The starting design was an 89-residue minibinder, modelled with two helices and a loop lying across the surface loops of its target, a transferase. All structures and binding effects described here were computed, and none was checked by experiment.

Target sequence: MIEELEDETGAVIRYRRHANGRGLVAPTARVAESAYIEPTAYVEADARVGLDAYVGAGSWIDRGTTIGDRTFVGANVHIGAGSVVGSNVKIGSNAKIGSDAMIGNGARIERDAQLNPGSVITGRDAAPARDALRAAPRQARRAA

Starting design: SSEEERREEDLRAARHILRTLAKMGASNEEVEDWLEFFVNPDGERELVVEMKADISDLSEEEIEELTEEIVDEVERGEDVYVTIEGSGQ

The two are predicted to dock like this:
């Protein structure tokens, strides 16, 4: 179902309500069914949101931006057009990320961060296959 | 009210995080990392997580109870102790 919104100039902007979370998603955006988009969040044209990602209240995923699997976008975040955000990224509330940014897998962006357009943030989990080198056993490593 | 609205948002966010961790069978280290991010965004508190069960073994009811507990701790603003355990069955 398409919802039409009128901006301040009278232009009509079309969105659909995403089933998981009821957020507003442009018709050309690709949002995984398991992703949660808060009702007041916007996902603009041609953006992609991966499996099990979360987009918080008031946040704005601008045109053509990619959000990887399991990435958490906090409240009131703006991610500028064309940015590529990896998987398992943690973005704190109120962050402002400029256009064409590149944020690596597992990165953590602090709340209130302001990143210039074209910023490149190296991920924290850049090498998940490294652990397989020594076949680290999945033993019961429970600890308080 | 805006306070009730804020709590509902936190509940939805926490629930999403916990369900995702359970679905993927997250390790204890991954669970602690995500809880640290959510509960202690400024790094100014001390968070202790005691893992007595794998997150994937929790029932939906247990996930909801843990969600409520986590949001209560976010709202309190003090050092946090979270125990993750199932019904023991």
């Amino acid at each position: 179902m398409i919802e039409e919104l009128e901006d301040e100039t009278g232009a009509v902007i079309r969105y659909r309500r995403h089933a998981n979370g009821r957020g507003l998603v442009a018709p050309t955006a690709r949002v995984a069914e398991s992703a949660y988009i808060e009702p007041t969040a916007y996902v603009e044209a041609d953006a992609r949101v991966g499996l099990d990602a979360y987009v918080g209240a008031g946040s704005w995923i601008d045109r053509g931006t990619t959000i990887g699997d399991r990435t958490f976008v906090g409240a009131n975040v703006h991610i500028g057009a064309g940015s590529v955000v990896g998987s398992n990224v943690k973005i704190g509330s109120n962050a402002k990320i400029g256009s064409d940014a590149m944020i690596g897998n597992g990165a953590r962006i602090e709340r209130d961060a302001q990143l210039n357009p074209g910023s490149v943030i190296t991920g924290r989990d850049a090498a998940p296959a490294r652990d397989a080198l020594r076949a680290a056993p999945r033993q019961a490593r429970r600890a308080a | 009210s805006s306070e009730e609205e804020r709590r509902e948002e936190d509940l939805r966010a926490a629930r999403h995080i916990l369900r995702t961790l359970a679905k993927m069978g997250a390790s204890n280290e991954e669970v602690e990392d995500w809880l640290e991010f959510f509960v202690n965004p400024d790094g100014e508190r001390e968070l202790v997580v005691e893992m007595k069960a794998d997150i994937s073994d929790l029932s939906e009811e247990e996930i909801e109870e843990l969600t409520e507990e986590i949001v209560d701790e976010v709202e309190r603003g003090e050092d946090v102790y979270v125990t993750i355990e199932g019904s023991g069955q």

Along the binder's first helix, Arg12 and Lys23 formed salt bridges with target Glu38 and Asp52, respectively, and His16 lay against target Tyr36 and Tyr54. Binder Ala13 and Ile17, joined by Trp34 and Phe37 from the second helix, gathered around target Phe72. The following loop reached target Arg108 and Arg111. All mutations were made in the binder, with the starting design as the initial running best.

The first candidate, with tyrosine in place of both Arg12 and Ile17, ranked far lower. Arg12 had rested on target Tyr36 while pairing with Glu38, and Ile17 had touched target Phe72. The model could not place the mutant reliably, so the lost charge and crowding by larger rings were only possible explanations.

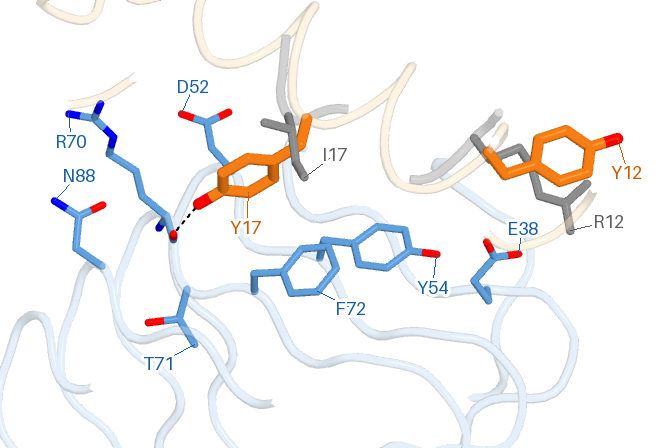
Tyrosines in place of Arg12 and Ile17 near target Glu38 and Phe72, with old side chains gray, new ones orange and target residues blue. Only one of the repeated predictions is pictured each time, with dashes for its possible hydrogen bonds; the text counts only contacts that most of the models share.

Tyrosine in place of Asn28, asparagine in place of Phe37 and arginine in place of Asn40 were together strongly disfavored by the calculation. No dependable binding mode emerged. Of these second-helix residues, only Phe37 had made substantial contact, spanning target Phe72, Lys90, Ile91, Gly92 and Arg108, which made its loss the leading suspect.

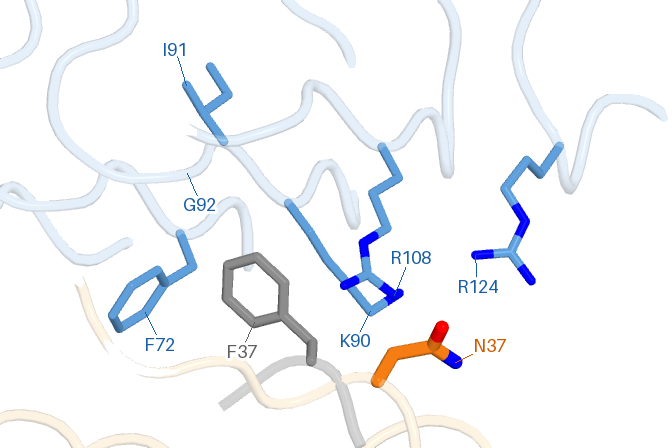
Asparagine in place of Phe37, overlaid on the earlier pose near target Phe72, Lys90 and Arg108.

Glutamate in place of Thr20, with phenylalanine in place of Val49, was predicted to diminish binding sharply. Thr20 had sat against target Asp52 and Arg70, whereas Val49 lay on a strand outside the interface. Repulsion from target Asp52 or a disturbed binder fold was plausible, but the complex was too uncertain to distinguish them.

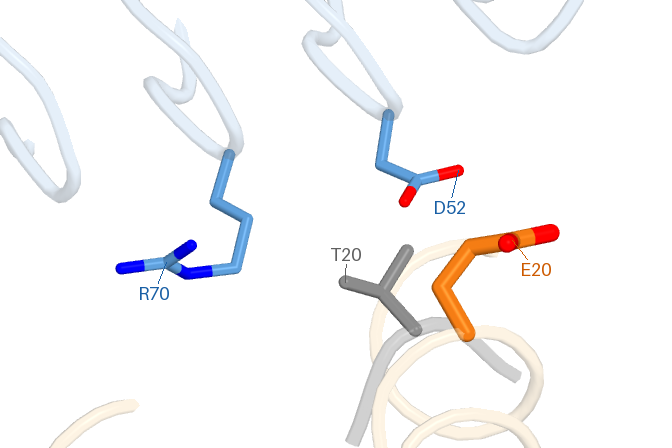
Glutamate in place of Thr20, overlaid on the earlier pose beside target Asp52 and Arg70.

A candidate carrying valine in place of Met24, glutamate in place of Asp42 and leucine in place of Lys52 ranked much lower. Its placement was unresolved. Met24 had leaned on target Arg70, Asp42 had paired with target Arg111, and Lys52 had no regular partner. Changing the reach of either contacting side chain may have spoiled the fit.

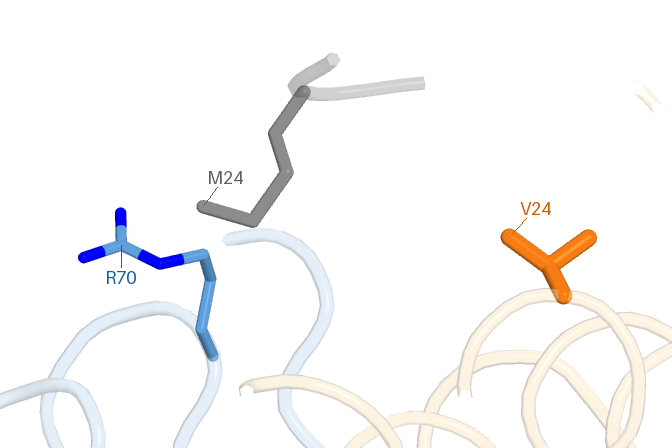
Valine in place of Met24, overlaid on the earlier pose beside target Arg70.

Isoleucine in place of Phe37, on its own, was expected to reduce affinity greatly. The binder no longer docked convincingly. Because isoleucine is also hydrophobic, the patch around target Phe72 and Gly92 seemed to need the length and flat face of an aromatic ring.

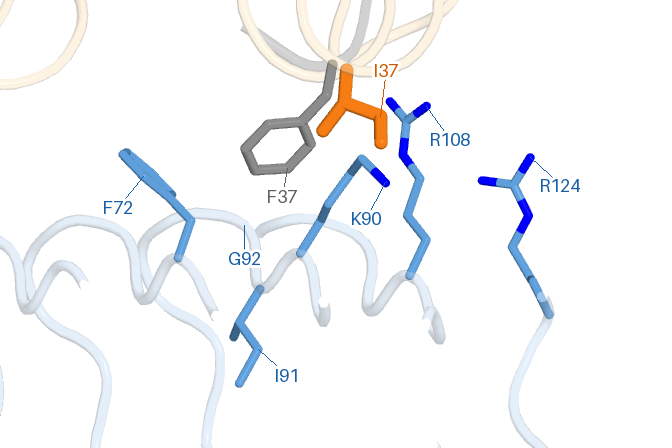
Isoleucine in place of Phe37, overlaid on the earlier pose near target Phe72 and Gly92.

The calculation strongly disfavored a combination of tryptophan in place of Glu9, threonine in place of His16 and glutamate in place of Lys52. Glu9 had touched target Ala57, while His16 had hydrogen-bonded to the backbone of target Asp52 and Ala53. Threonine probably could not reach as far, although with three mutations and no trustworthy complex the cause stayed open.

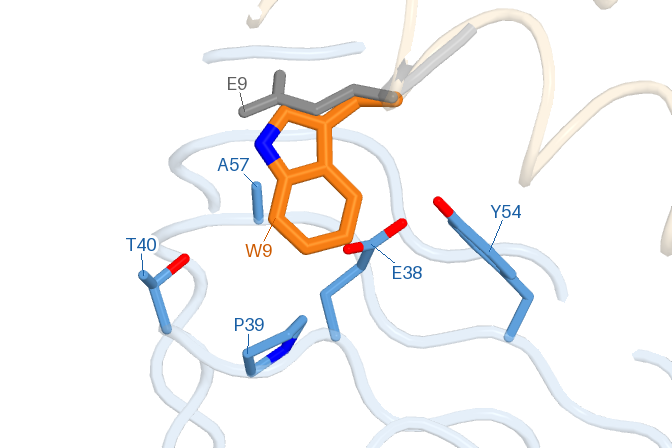
Tryptophan in place of Glu9, overlaid on the earlier pose near target Glu38, Tyr54 and Ala57.

Aspartate in place of Phe37 was predicted to be highly deleterious. Although target Lys90 and Arg108 offered positive charges nearby, no credible arrangement was found. Opposite charge apparently could not substitute for the ring's packing.

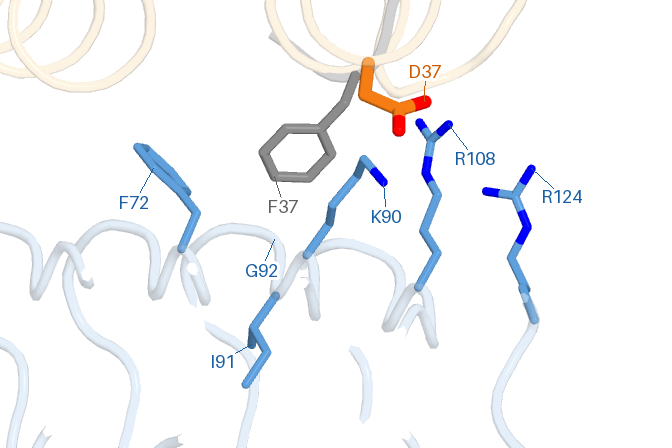
Aspartate in place of Phe37, overlaid on the earlier pose near target Lys90 and Arg108.

Tyrosine in place of Asp42 ranked lower. The new ring in this loop lay against target Arg111 and hydrogen-bonded to it and to target Asp112, but the salt bridge was gone, and binder Glu9 lost contact with target Ala57. The charge pair seemed worth more than the added contacts.

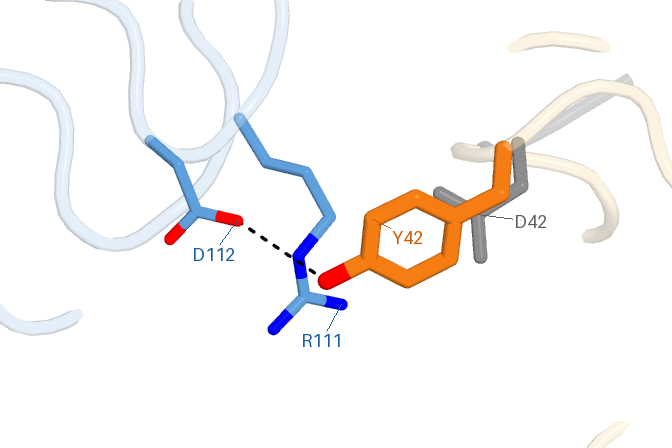
Tyrosine in place of Asp42 beside target Arg111 and Asp112.

Asparagine in place of Lys23 plus threonine in place of Asp54 was expected to reduce affinity severely. The binder's position became uncertain. Its Asp54 had made no lasting contact, so the likelier cause was that short, neutral asparagine could not keep the salt bridge to target Asp52.

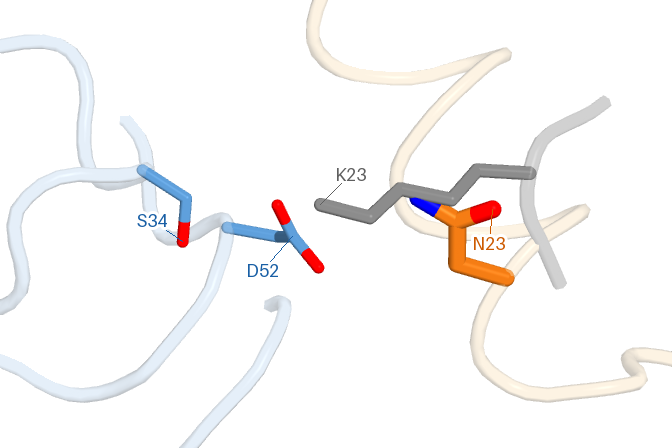
Asparagine in place of Lys23, overlaid on the earlier pose near target Ser34 and Asp52.

With tyrosine in place of Ile17, leucine in place of Asp33 and asparagine in place of Asp54, the next candidate ranked far lower. It yielded no reliable complex. Leucine removed the charge that had paired with target Lys90, and tyrosine may have crowded target Phe72, but neither effect was isolated.

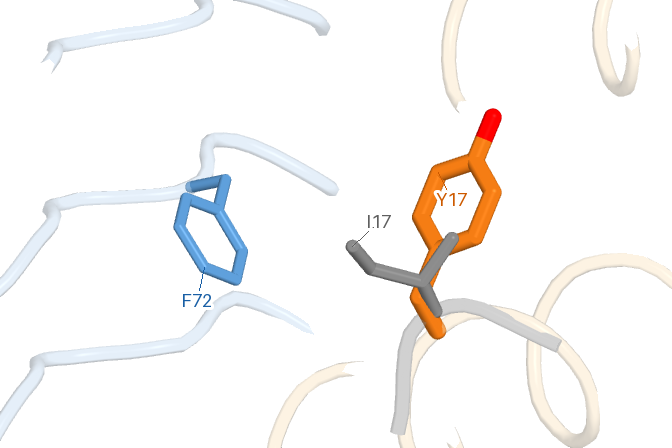
Tyrosine in place of Ile17, overlaid on the earlier pose beside target Phe72.

Threonine in place of Val48 was predicted to boost binding, and this candidate became the running best. The mutation exchanged a methyl group for a hydroxyl on the first strand, where neither residue consistently touched the target. The binder shifted on the target, but direct contacts did not explain the gain.

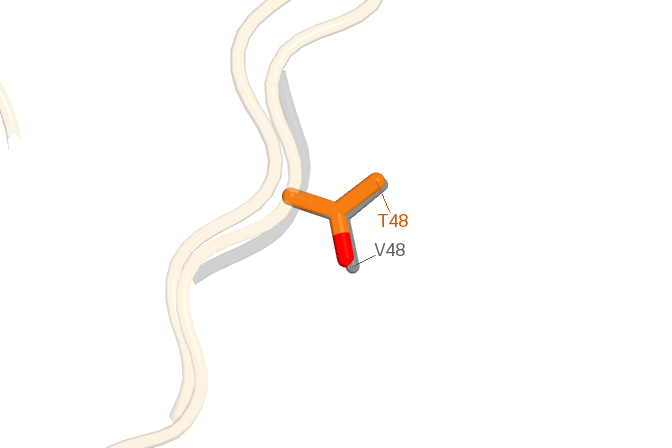
Threonine in place of Val48, with the old binder overlaid on the new pose and no target residue close enough to draw.

Arginine in place of Asp10, serine in place of Ala53 and aspartate in place of Glu60 were jointly favored by the calculation and carried forward with Thr48. They sat in the binder's first helix, a loop and the third helix, respectively. None engaged the target steadily before or after, leaving the improvement unexplained.

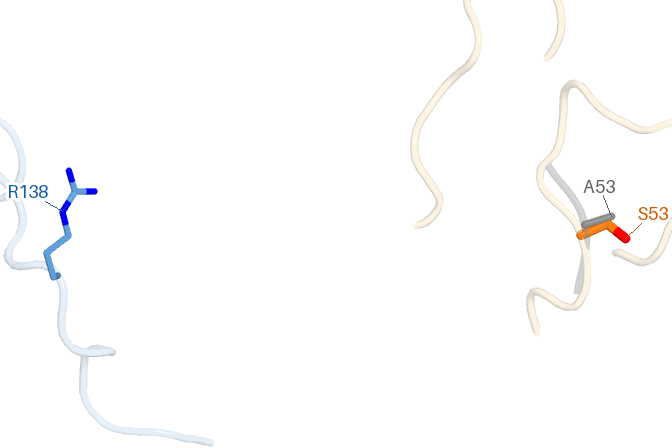
Serine in place of binder Ala53, shown with target Arg138.

Against this running best, threonine in place of Glu9 with valine in place of His16 ranked much lower. Glu9 had by then only grazed the target, whereas His16 still met target Tyr36, Tyr54 and the Asp52 backbone. Valine offers neither a ring nor a side-chain hydrogen bond, which may explain why no clear docking geometry survived.

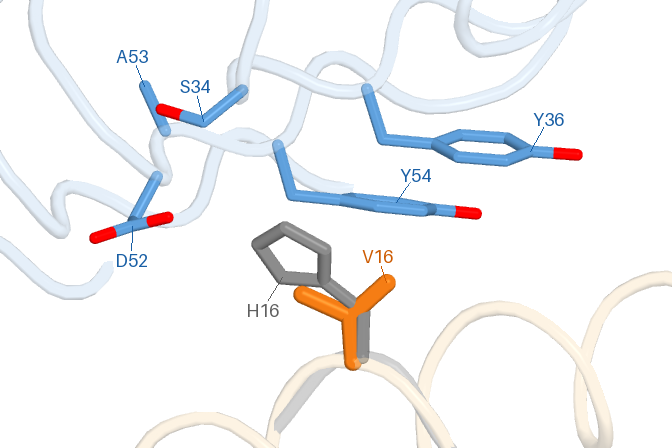
Valine in place of His16, overlaid on the earlier pose near target Tyr36, Asp52 and Tyr54.

Glutamate in place of Asp33 was predicted to diminish binding greatly. The longer side chain formed a salt bridge with target Lys90, which aspartate had only brushed in the running best. However, the binder moved and its Pro41 lost contact with target Arg111, suggesting that the new pair came at the expense of the wider fit.

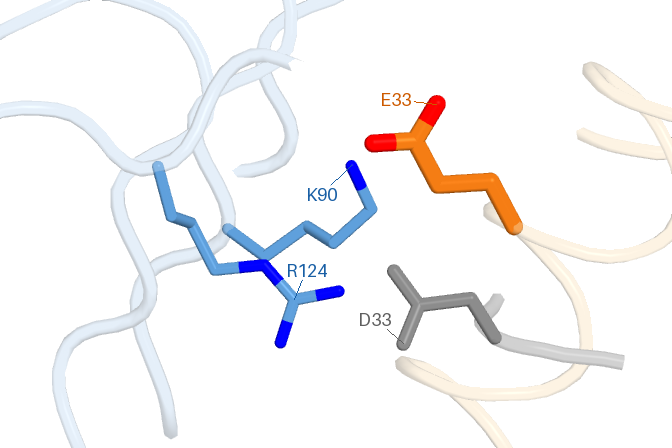
Glutamate in place of Asp33 near target Lys90 and Arg124.

Leucine in place of both Lys23 and Phe37 was heavily disfavored by the calculation. The candidate could not be positioned with confidence. It lacked both the charge facing target Asp52 and the ring beside target Phe72, and either loss could have contributed.

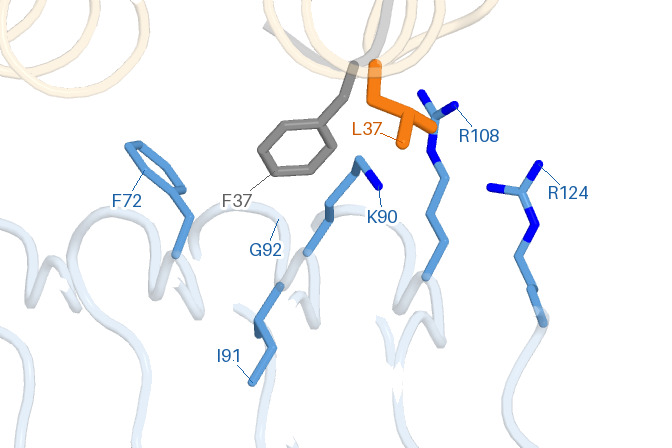
Leucine in place of Phe37, overlaid on the earlier pose near target Phe72 and Lys90.

Glutamate in place of both Pro41 and Asp57 was predicted to be beneficial, and both mutations were kept. Pro41 had rested against target Arg111. Glu41 instead lay on target Gly92 and hydrogen-bonded to the backbone and side chain of target Ser93, while binder Glu36 gained a salt bridge with target Arg108. Binder position 57 remained without a steady partner, so Glu41 was the more plausible contributor, though it was never tried alone.

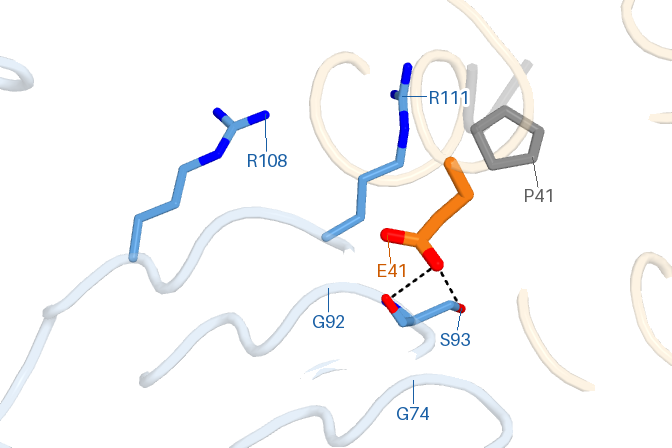
Glutamate in place of Pro41 near target Gly92, Ser93, Arg108 and Arg111.

That candidate was the overall best, ranking far higher than the start with a confidently modelled interface. It carried Arg10, Glu41, Thr48, Ser53, Glu57 and Asp60.

Final design: SSEEERREERLRAARHILRTLAKMGASNEEVEDWLEFFVNEDGERELTVEMKSDISELSDEEIEELTEEIVDEVERGEDVYVTIEGSGQ

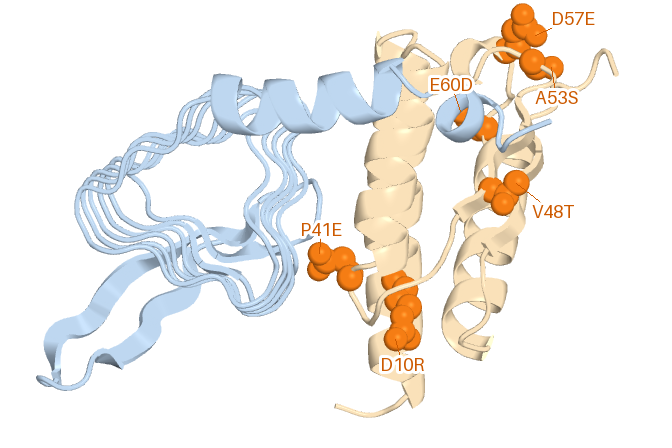
The final complex, with the target pale blue, the binder pale orange and side chains that differ from the start as orange spheres.

Overall, the predictions favored a hydrophobic cluster of binder Ala13, Ile17, Trp34 and Phe37 around target Phe72. The evidence was clearest for the aromatic ring at 37, while Ala13 and Trp34 were never varied. On the first helix, they favored keeping histidine at 16 and positive charges at 12 and 23, opposite target Glu38 and Asp52, although these positions were changed only in combinations. The best model also used acidic binder residues at 36 and 41 to reach target Arg108 and Ser93, and aspartate was preferred to tyrosine at 42. The predictions argued against aliphatic or small polar residues at 37 and against lengthening Asp33 to glutamate, even when that added a salt bridge.